Biochemist: The target is the protein PBDC1 homolog from leotiomyceta: MSKPFNPEEAENLEDMEKQFAVKAVEHLMTYWAILEKVKGSQLRLTKQDDDIYNSFMEAFPDFDPAGTLVEDEMKSKAGKEKWRNWMMKWNKIDDFNFGTMIRTRADAEYDQDTTIFGVRMQFYAVEIARNRAGLNDWIYEKAQKASS

The starting antibody Fv, numbered sequentially along each chain, is: VH: DVQLQESGPSLVKPSQTLSLTCSVTGDSATFYEWSWIRKFPGNRLEYMGFVESKGRTEYNPSLKSRISITRDTSKNQYYLDLNSVTTEDTATYYCANGLPRYWGQGTLVTVSA VL: DIVLTQSPATLSVTPGNSVSLSCRASQSVAKVLHWYQQKSHESPRLLIKYVDILLSGIPSRFSGSGSGTDFTLSINSVETEDFGMYFCQQSFGHPRTFGGGTKLEIK

Computed backbone of the complex, before any changes:
């Protein structure tokens, strides 16, 4: 547990951005390691996964877990508002707005060209849906083949 | 809501290029996978491919050398070009969006000499 | 290509009875399987996505189940508006593919 970073006291915006990026990378590496050891279809990310999933799929009825996340849509004026309105329902989750990395597709590995920087609540929405569809199970299967 | 309408020729000669337009109303064209699907005589459906908001495409390998799907976001339109058609390309062509959840009404294209 | 085999090809049923339609994949598609209805002279209509998620406006008599390679669409107490073609579709593998369809017709 590192000391809290205070953005209002930062003398250098670039240093603040680097620290947020490091934390996001640490989160994705931890998540990837878990997916290598437990099938995503059997994984729970929060105590509220069922509620998060049902709420997300209702609010975003055209979201496709097997599809490609569209950064321009997510970061458009309308997209930001829609995500904010949905995410604020979950503001009691301690890390709901922490930075993280989200793969653009479930069939991609984490790489610069296949990730979007976002927040934990977006990550939960997307990855719970991917896991329930079984779209992340290949990560476990690949890791099992490599270790056996 | 998204509404889709196919337009283009209903008759194309063998060896020519089949070109169709999908006009989109309702939601922005930038948010969805925009696909073409065709239905052959005998009720067989074939997923031809799609274009997504950043211009990335995925095509059915059986069509890869002949198919092009493009879009024009300023006109809310996207397009199918299928080169070197034969009579086996006779089908009802649908533009579709989302999963697909939204479908056009379909347009019958007959390939005949 | 992942082949989706639907059975039966034709199913004759008296309204009020219940039916089950089968879709079998040549290899696992996890839960990335969807069901469409197509009536004569209409475009396909998405009924169920990801095996068991009913679309808004679809009657609750429709339900889906399965995972991996074996999937079922169930219609409890068939109504006359339910007759038509039913297709399964997978988006797990490339290319995306459709099943050959089941025709639901009045007995």
């Amino acid at each position: 547990m590192s000391k809290p970073f205070n953005p209002e006291e930062a003398e250098n915006l670039e240093d603040m951005e680097k620290q947020f990026a490091v934390k996001a990378v640490e989160h994705l590496m931890t998540y990837w390691a878990i997916l290598e050891k437990v099938k995503g279809s059997q994984l729970r990310l929060t105590k509220q996964d069922d509620d998060i999933y049902n709420s997300f799929m209702e609010a975003f009825p055209d979201f496709d877990p097997a599809g490609t996340l569209v950064e321009d849509e997510m970061k458009s004026k309308a997209g930001k508002e829609k995500w904010r309105n949905w995410m604020m329902k979950w503001n009691k989750i301690d890390d709901f707005n922490f930075g993280t990395m989200i793969r653009t597709r479930a069939d991609a590995e984490y790489d610069q060209d296949t990730t979007i920087f976002g927040v934990r609540m977006q990550f939960y929405a997307v990855e719970i849906a991917r896991n329930r569809a079984g779209l992340n199970d290949w990560i476990y299967e690949k890791a099992q083949k490599a270790s056996s | 809501d998204v509404q889709l309408q196919e337009s283009g020729p209903s008759l194309v000669k063998p060896s020519q290029t089949l070109s169709l337009t999908c006009s989109v109303t309702g939601d922005s064209a930038t948010f969805y996978e925009w696909s073409w699907i065709r239905k052959f005589p005998g009720n067989r459906l074939e997923y031809m491919g799609f274009v997504e908001s950043k211009g990335r495409t995925e095509y059915n390998p059986s069509l890869k050398s002949r198919i092009s799907i493009t879009r024009d976001t300023s006109k809310n339109q996207y397009y199918l070009d299928l080169n070197s058609v034969t009579t086996e390309d006779t089908a009802t062509y649908y533009c579709a969006n989302g999963l697909p959840r939204y479908w056009g009404q379909g347009t019958l294209v007959t390939v005949s000499a | 290509d992942i082949v989706l085999t639907q059975s039966p090809a034709t199913l004759s049923v008296t309204p009020g009875n219940s039916v089950s339609l089968s879709c079998r994949a040549s290899q696992s598609v996890a839960k990335v399987l969807h069901w469409y209805q197509q009536k004569s002279h209409e475009s396909p209509r998405l009924l169920i996505k990801y095996v068991d998620i009913l679309l808004s406006g679809i009657p609750s008599r429709f339900s889906g189940s399965g995972s991996g390679t074996d999937f079922t669409l169930s219609i409890n107490s068939v109504e006359t508006e339910d007759f038509g073609m039913y297709f399964c579709q997978q988006s797990f593998g490339h290319p995306r593919t459709f099943g050959g369809g089941t025709k639901l017709e009045i007995k």

Structural biologist: All the structures and binding changes we discuss are computational predictions, not experimental observations.

Biochemist: The first step is light K49W, in the framework. What happens?

Structural biologist: Predicted affinity falls sharply. The lysine hydrogen-bonds to the backbone of target P61, and with tryptophan there the antibody can no longer be placed reliably on the target. A bulky, rigid ring probably cannot reproduce a bond made by the tip of a slender, flexible side chain. The starting design remains the current lead.

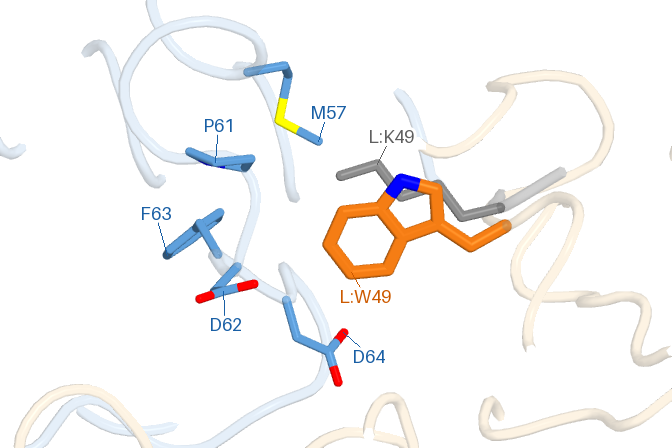
Light K49W is shown with the old side chain in gray, the new one in orange, and target M57, P61, D62, F63 and D64 in blue. Each close-up shows one of several predicted models, with close polar atoms joined by dashes; the text goes by what most predictions agree on, which may be fewer bonds.

Biochemist: What about light F92L, in CDR-L3?

Structural biologist: Predicted binding is reduced. The phenylalanine rests against target L135, whereas leucine only grazes it, which suggests that the smaller side chain gives up useful hydrophobic contact. Elsewhere, heavy E33 gains a salt bridge with target R105, but light R96 also comes near that arginine, putting positive charges together. The mutation is not kept.

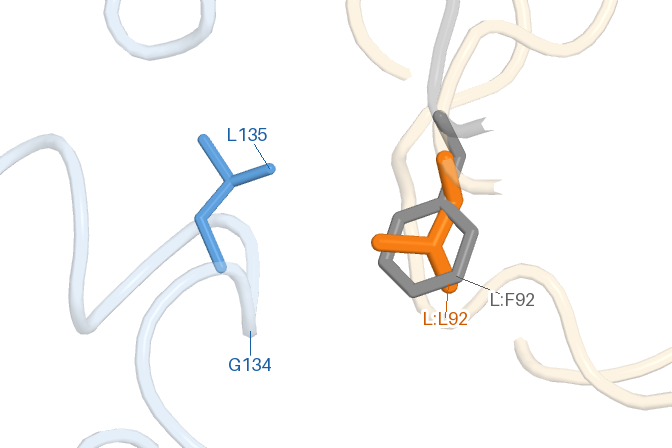
Light F92L is shown beside target G134 and L135.

Biochemist: And valine at that position, light F92V?

Structural biologist: Here predicted affinity falls a long way, and no dependable binding arrangement emerges. Valine is hydrophobic too, but it is shorter than leucine and branches close to the backbone. My inference is that it cannot reach target L135 as phenylalanine does.

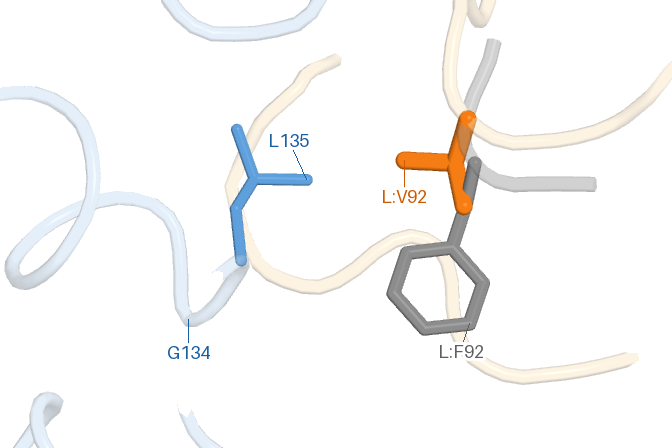
This close-up shows light F92V with target G134 and L135.

Biochemist: How does light F92Y compare with the current lead?

Structural biologist: Predicted binding is essentially unchanged. Tyrosine only brushes target G134 and L135, while heavy E33 again gains a salt bridge with target R105. Leucine also loosens the L135 contact yet fares worse, so that contact cannot be the whole explanation. Keeping an aromatic ring may help, as may avoiding the approach of light R96 to target R105. Phenylalanine stays.

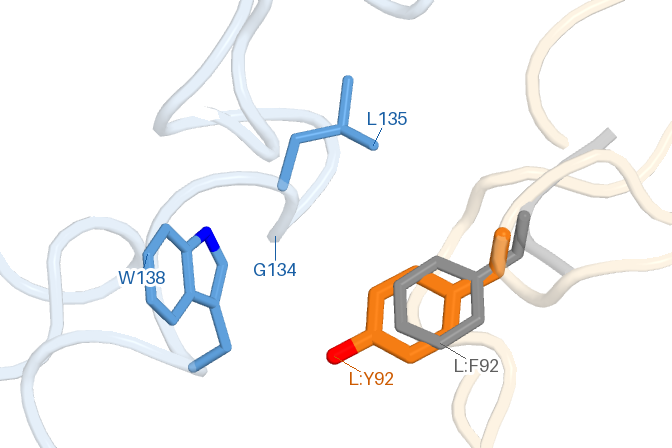
Target G134, L135 and W138 are drawn around light F92Y.

Biochemist: Over in CDR-H2, what does heavy R56Y do?

Structural biologist: It greatly reduces predicted binding. The arginine lies against target R105, even though both are positive. Tyrosine removes that pairing of like charges, but leaves no trustworthy model of the complex. The flat ends of arginines can stack on one another, so the original contact may be more useful than the charges suggest.

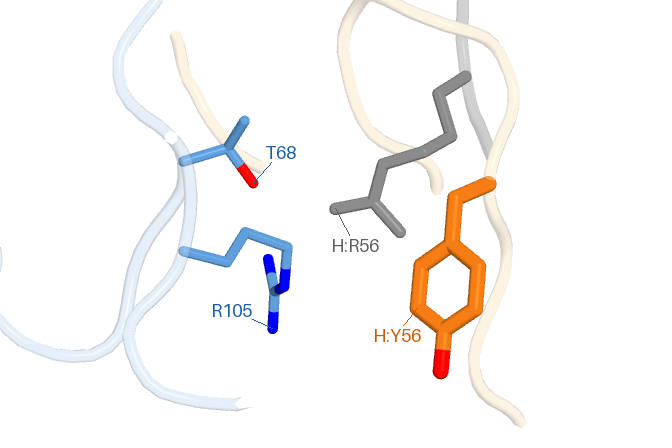
Heavy R56Y appears with target T68 and R105.

Biochemist: And lysine there, heavy R56K?

Structural biologist: Predicted affinity falls, though less than with tyrosine. Lysine finds no lasting contact with the target, so the packing against target R105 goes. Heavy E52 also loses its contact with target T68, and heavy S53 with target V70. Positive charge alone seems insufficient, and the shape of arginine may help seat the whole loop.

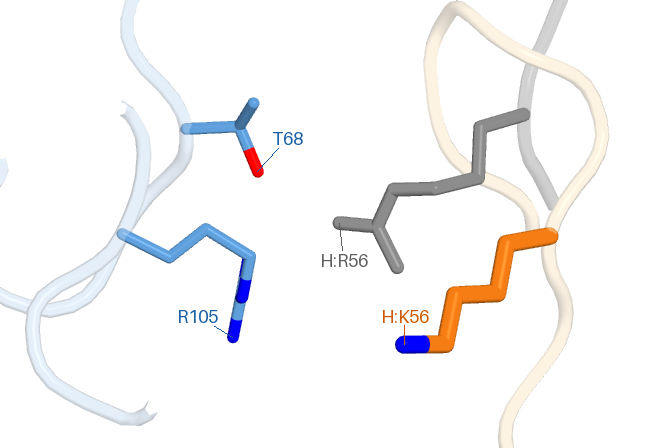
Heavy R56K is pictured alongside target T68 and R105.

Biochemist: The next step is light V32P, in CDR-L1. How does it fare?

Structural biologist: There is a large fall in predicted affinity. Valine sits against target A133 and L135, a small hydrophobic patch that suits a compact nonpolar side chain. The proline variant has no well-defined placement. Proline restricts the backbone and removes its amide hydrogen, so it might distort the loop, including the backbone hydrogen bond between neighboring light K31 and target A133.

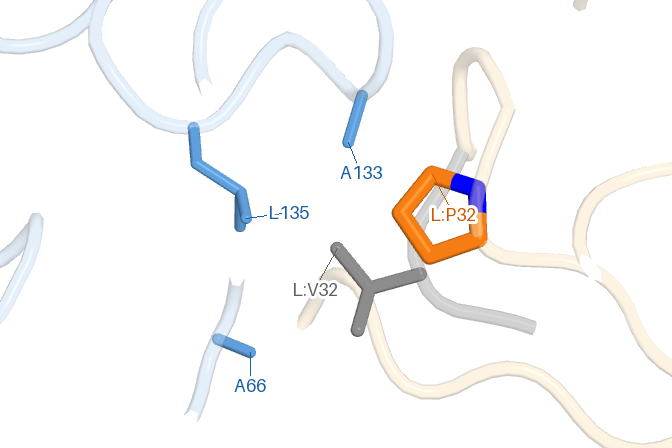
Light V32P is shown with target A66, A133 and L135.

Biochemist: What is the result of heavy R56D, back in CDR-H2?

Structural biologist: Predicted binding is severely reduced. An aspartate might in principle attract target R105, but no convincing complex forms in the prediction. It is probably too short to replace the packing that arginine provides. Tyrosine, lysine and aspartate all do worse, which points to arginine's combination of reach and shape.

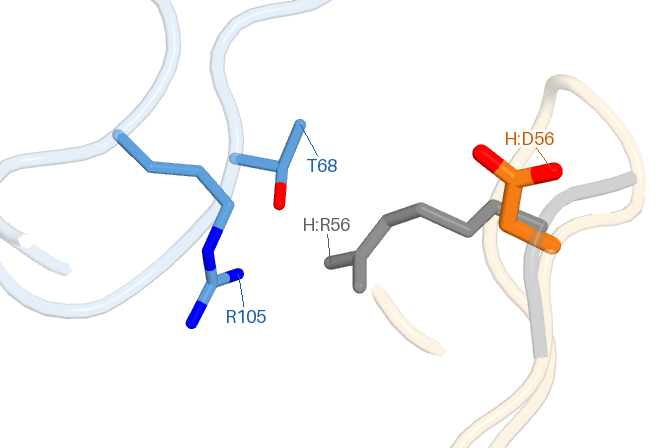
Target T68 and R105 accompany heavy R56D in this view.

Biochemist: What happens with light Y50F, in CDR-L2?

Structural biologist: Predicted affinity falls steeply. The tyrosine hydrogen-bonds to target D64 and the backbone of target A66, while nestling against target P65 and A133. Phenylalanine keeps the ring and lacks only the hydroxyl, yet the antibody's position becomes uncertain. That suggests the hydroxyl is an important anchor, and ring packing alone cannot stand in for it.

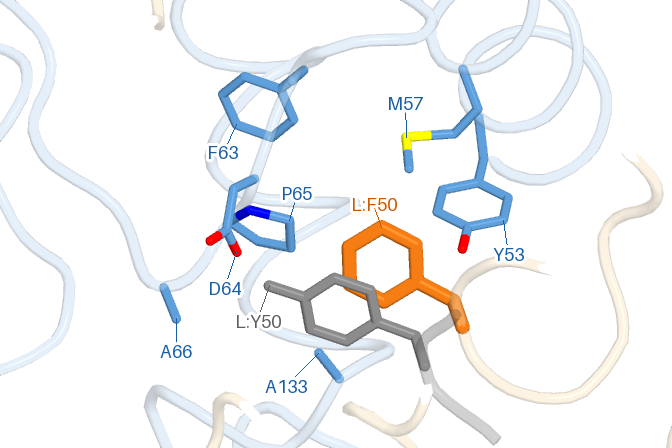
Light Y50F is drawn among target Y53, M57, F63, D64, P65, A66 and A133.

Biochemist: How about heavy E52S, in CDR-H2?

Structural biologist: That mutation strongly reduces predicted binding. In the current lead, the glutamate leans on target T68. Serine may be too short to do so, although there is no reliable structure of the variant to check.

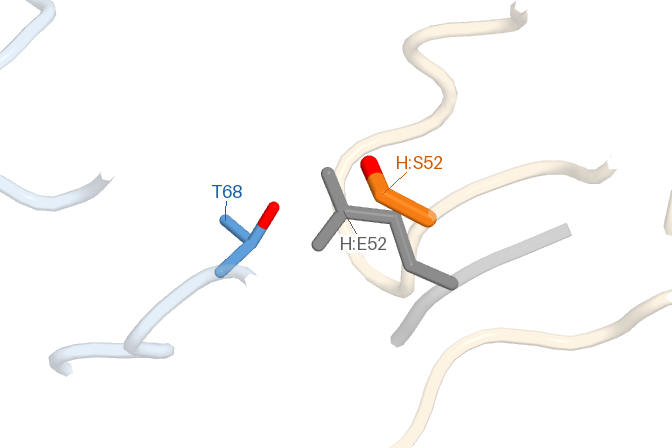
Heavy E52S is shown next to target T68.

Biochemist: And heavy E52N?

Structural biologist: Predicted affinity again falls far, and the binding geometry is unresolved. Asparagine is larger than serine, but both are neutral and shorter than glutamate. Either the reach toward target T68 or the negative charge could matter, and these mutations do not separate them.

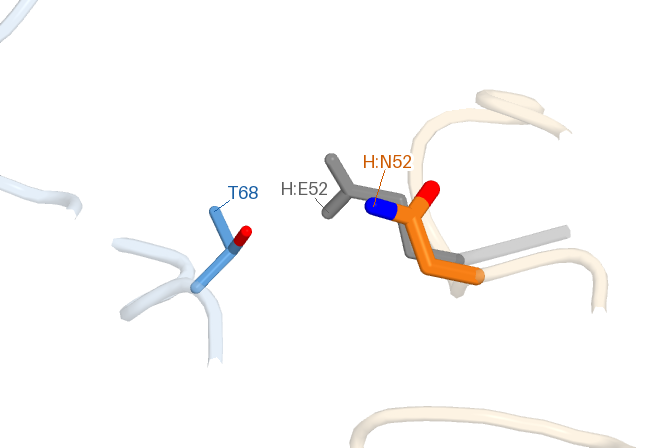
This view shows heavy E52N and target T68.

Biochemist: What does the neighboring mutation, heavy S53G, do?

Structural biologist: It leaves predicted binding about the same. Serine touches target V70, while glycine, having no side chain, makes no consistent contact. The V70 contact therefore seems to contribute little. The mutation is not carried forward, and the current lead is still the starting design.

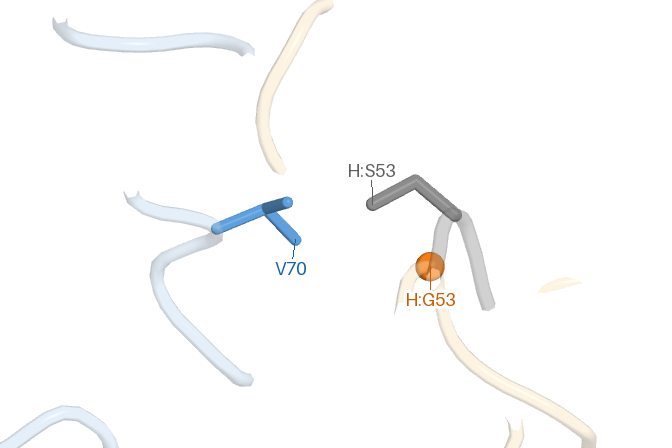
Heavy S53G is pictured with target V70.

Biochemist: What about light S91R, in CDR-L3?

Structural biologist: Predicted affinity rises sharply. Serine scarcely reaches target A66. Arginine lies against that residue, hydrogen-bonds to its backbone and forms a salt bridge with target D64. A long, positive side chain rich in hydrogen-bond donors suits this acidic loop, and these gains apparently outweigh the loss of the contact between heavy E52 and target T68. That loss also hints that the glutamate's earlier value involves more than packing. This variant becomes the current lead.

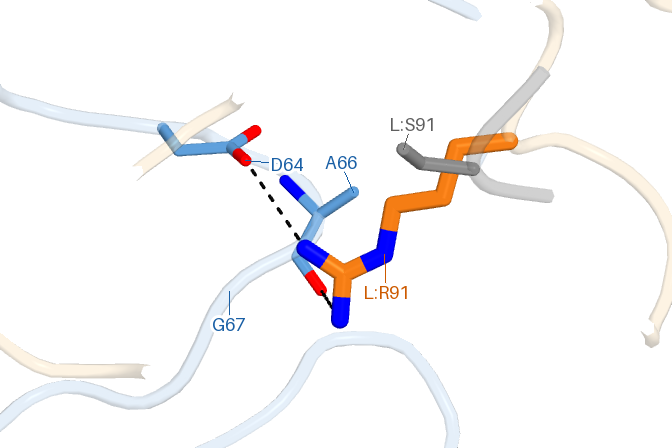
Light S91R appears with target D64, A66 and G67.

Biochemist: On that background, how does heavy L99M in CDR-H3 fare?

Structural biologist: Predicted binding is improved. Leucine and methionine both sit against target D64, and light I53 actually loses its packing with target Y53 and M57, so the contacts do not explain the gain. Possibly the flexible, unbranched methionine fits better around target D64, which now also engages light R91. The current lead now carries both light S91R and heavy L99M.

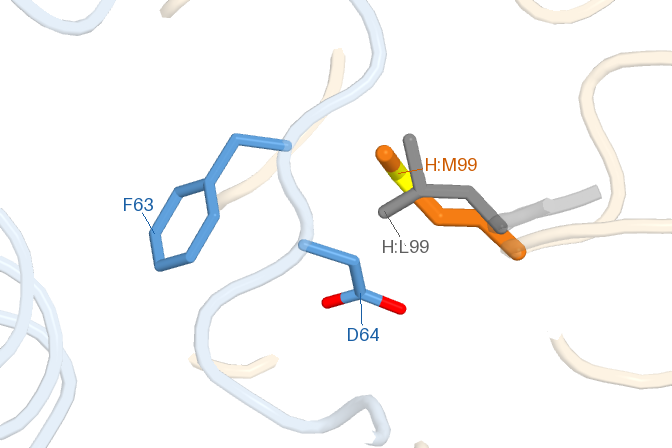
Heavy L99M is shown beside target F63 and D64.

Biochemist: And heavy E33I, in CDR-H1?

Structural biologist: Predicted affinity falls heavily, so the glutamate stays. In the current lead it only skims target G67 and T68, yet isoleucine leaves no credible bound arrangement. Such faint contacts do not account for so large a loss. A branched hydrophobic residue may suit this polar spot poorly, or may disturb the antibody's own loops.

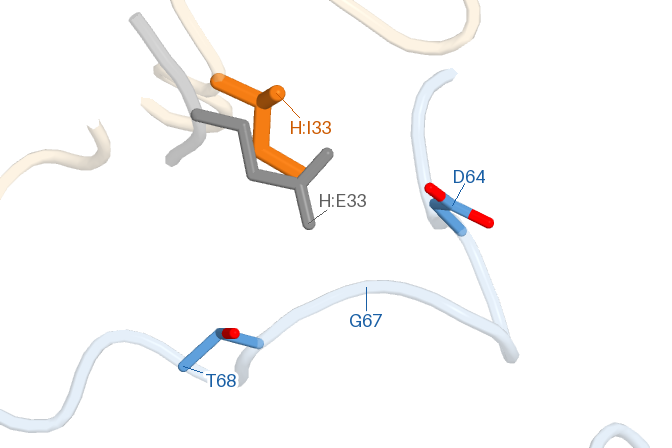
Target D64, G67 and T68 are drawn with heavy E33I.

Biochemist: Which design is best overall?

Structural biologist: The one with light S91R and heavy L99M. Its predicted binding is greatly improved over the start, and its interface is modelled with confidence. Its sequence is: VH: DVQLQESGPSLVKPSQTLSLTCSVTGDSATFYEWSWIRKFPGNRLEYMGFVESKGRTEYNPSLKSRISITRDTSKNQYYLDLNSVTTEDTATYYCANGMPRYWGQGTLVTVSA VL: DIVLTQSPATLSVTPGNSVSLSCRASQSVAKVLHWYQQKSHESPRLLIKYVDILLSGIPSRFSGSGSGTDFTLSINSVETEDFGMYFCQQRFGHPRTFGGGTKLEIK

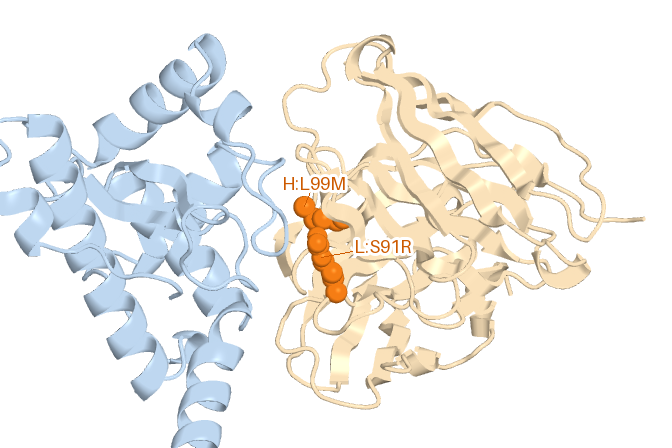
The whole final complex has the target in pale blue and the antibody in pale orange, with side chains that differ from the start as orange spheres.

Biochemist: So what does this target want from a binder?

Structural biologist: Above all, the predictions favor positive charges and hydrogen-bond donors along the acidic target loop from P61 to G67. Light R91 and light Y50 both engage target D64 and the backbone of target A66, so those positions call for arginine and for tyrosine with its hydroxyl. Methionine is preferred to leucine at heavy 99, against target D64, and lysine at light 49 suits the backbone of target P61. In the final model, heavy R101 forms a salt bridge with target D62, heavy T30 and Y102 hydrogen-bond to it, and heavy Y32 hydrogen-bonds to target D64, though no step tests those positions.

Around that core, the predictions favor a compact valine at light 32 against target A133 and L135, an aromatic ring at light 92, and arginine at heavy 56 against target R105. They also favor keeping the glutamates at heavy 33 and 52 despite their sparse contacts, while heavy 53 tolerates glycine.

They argue against tryptophan at light 49, proline at light 32, phenylalanine at light 50, smaller aliphatic residues at light 92, short neutral ones at heavy 52 and isoleucine at heavy 33. They also argue against replacing heavy R56 simply because it sits beside a like charge.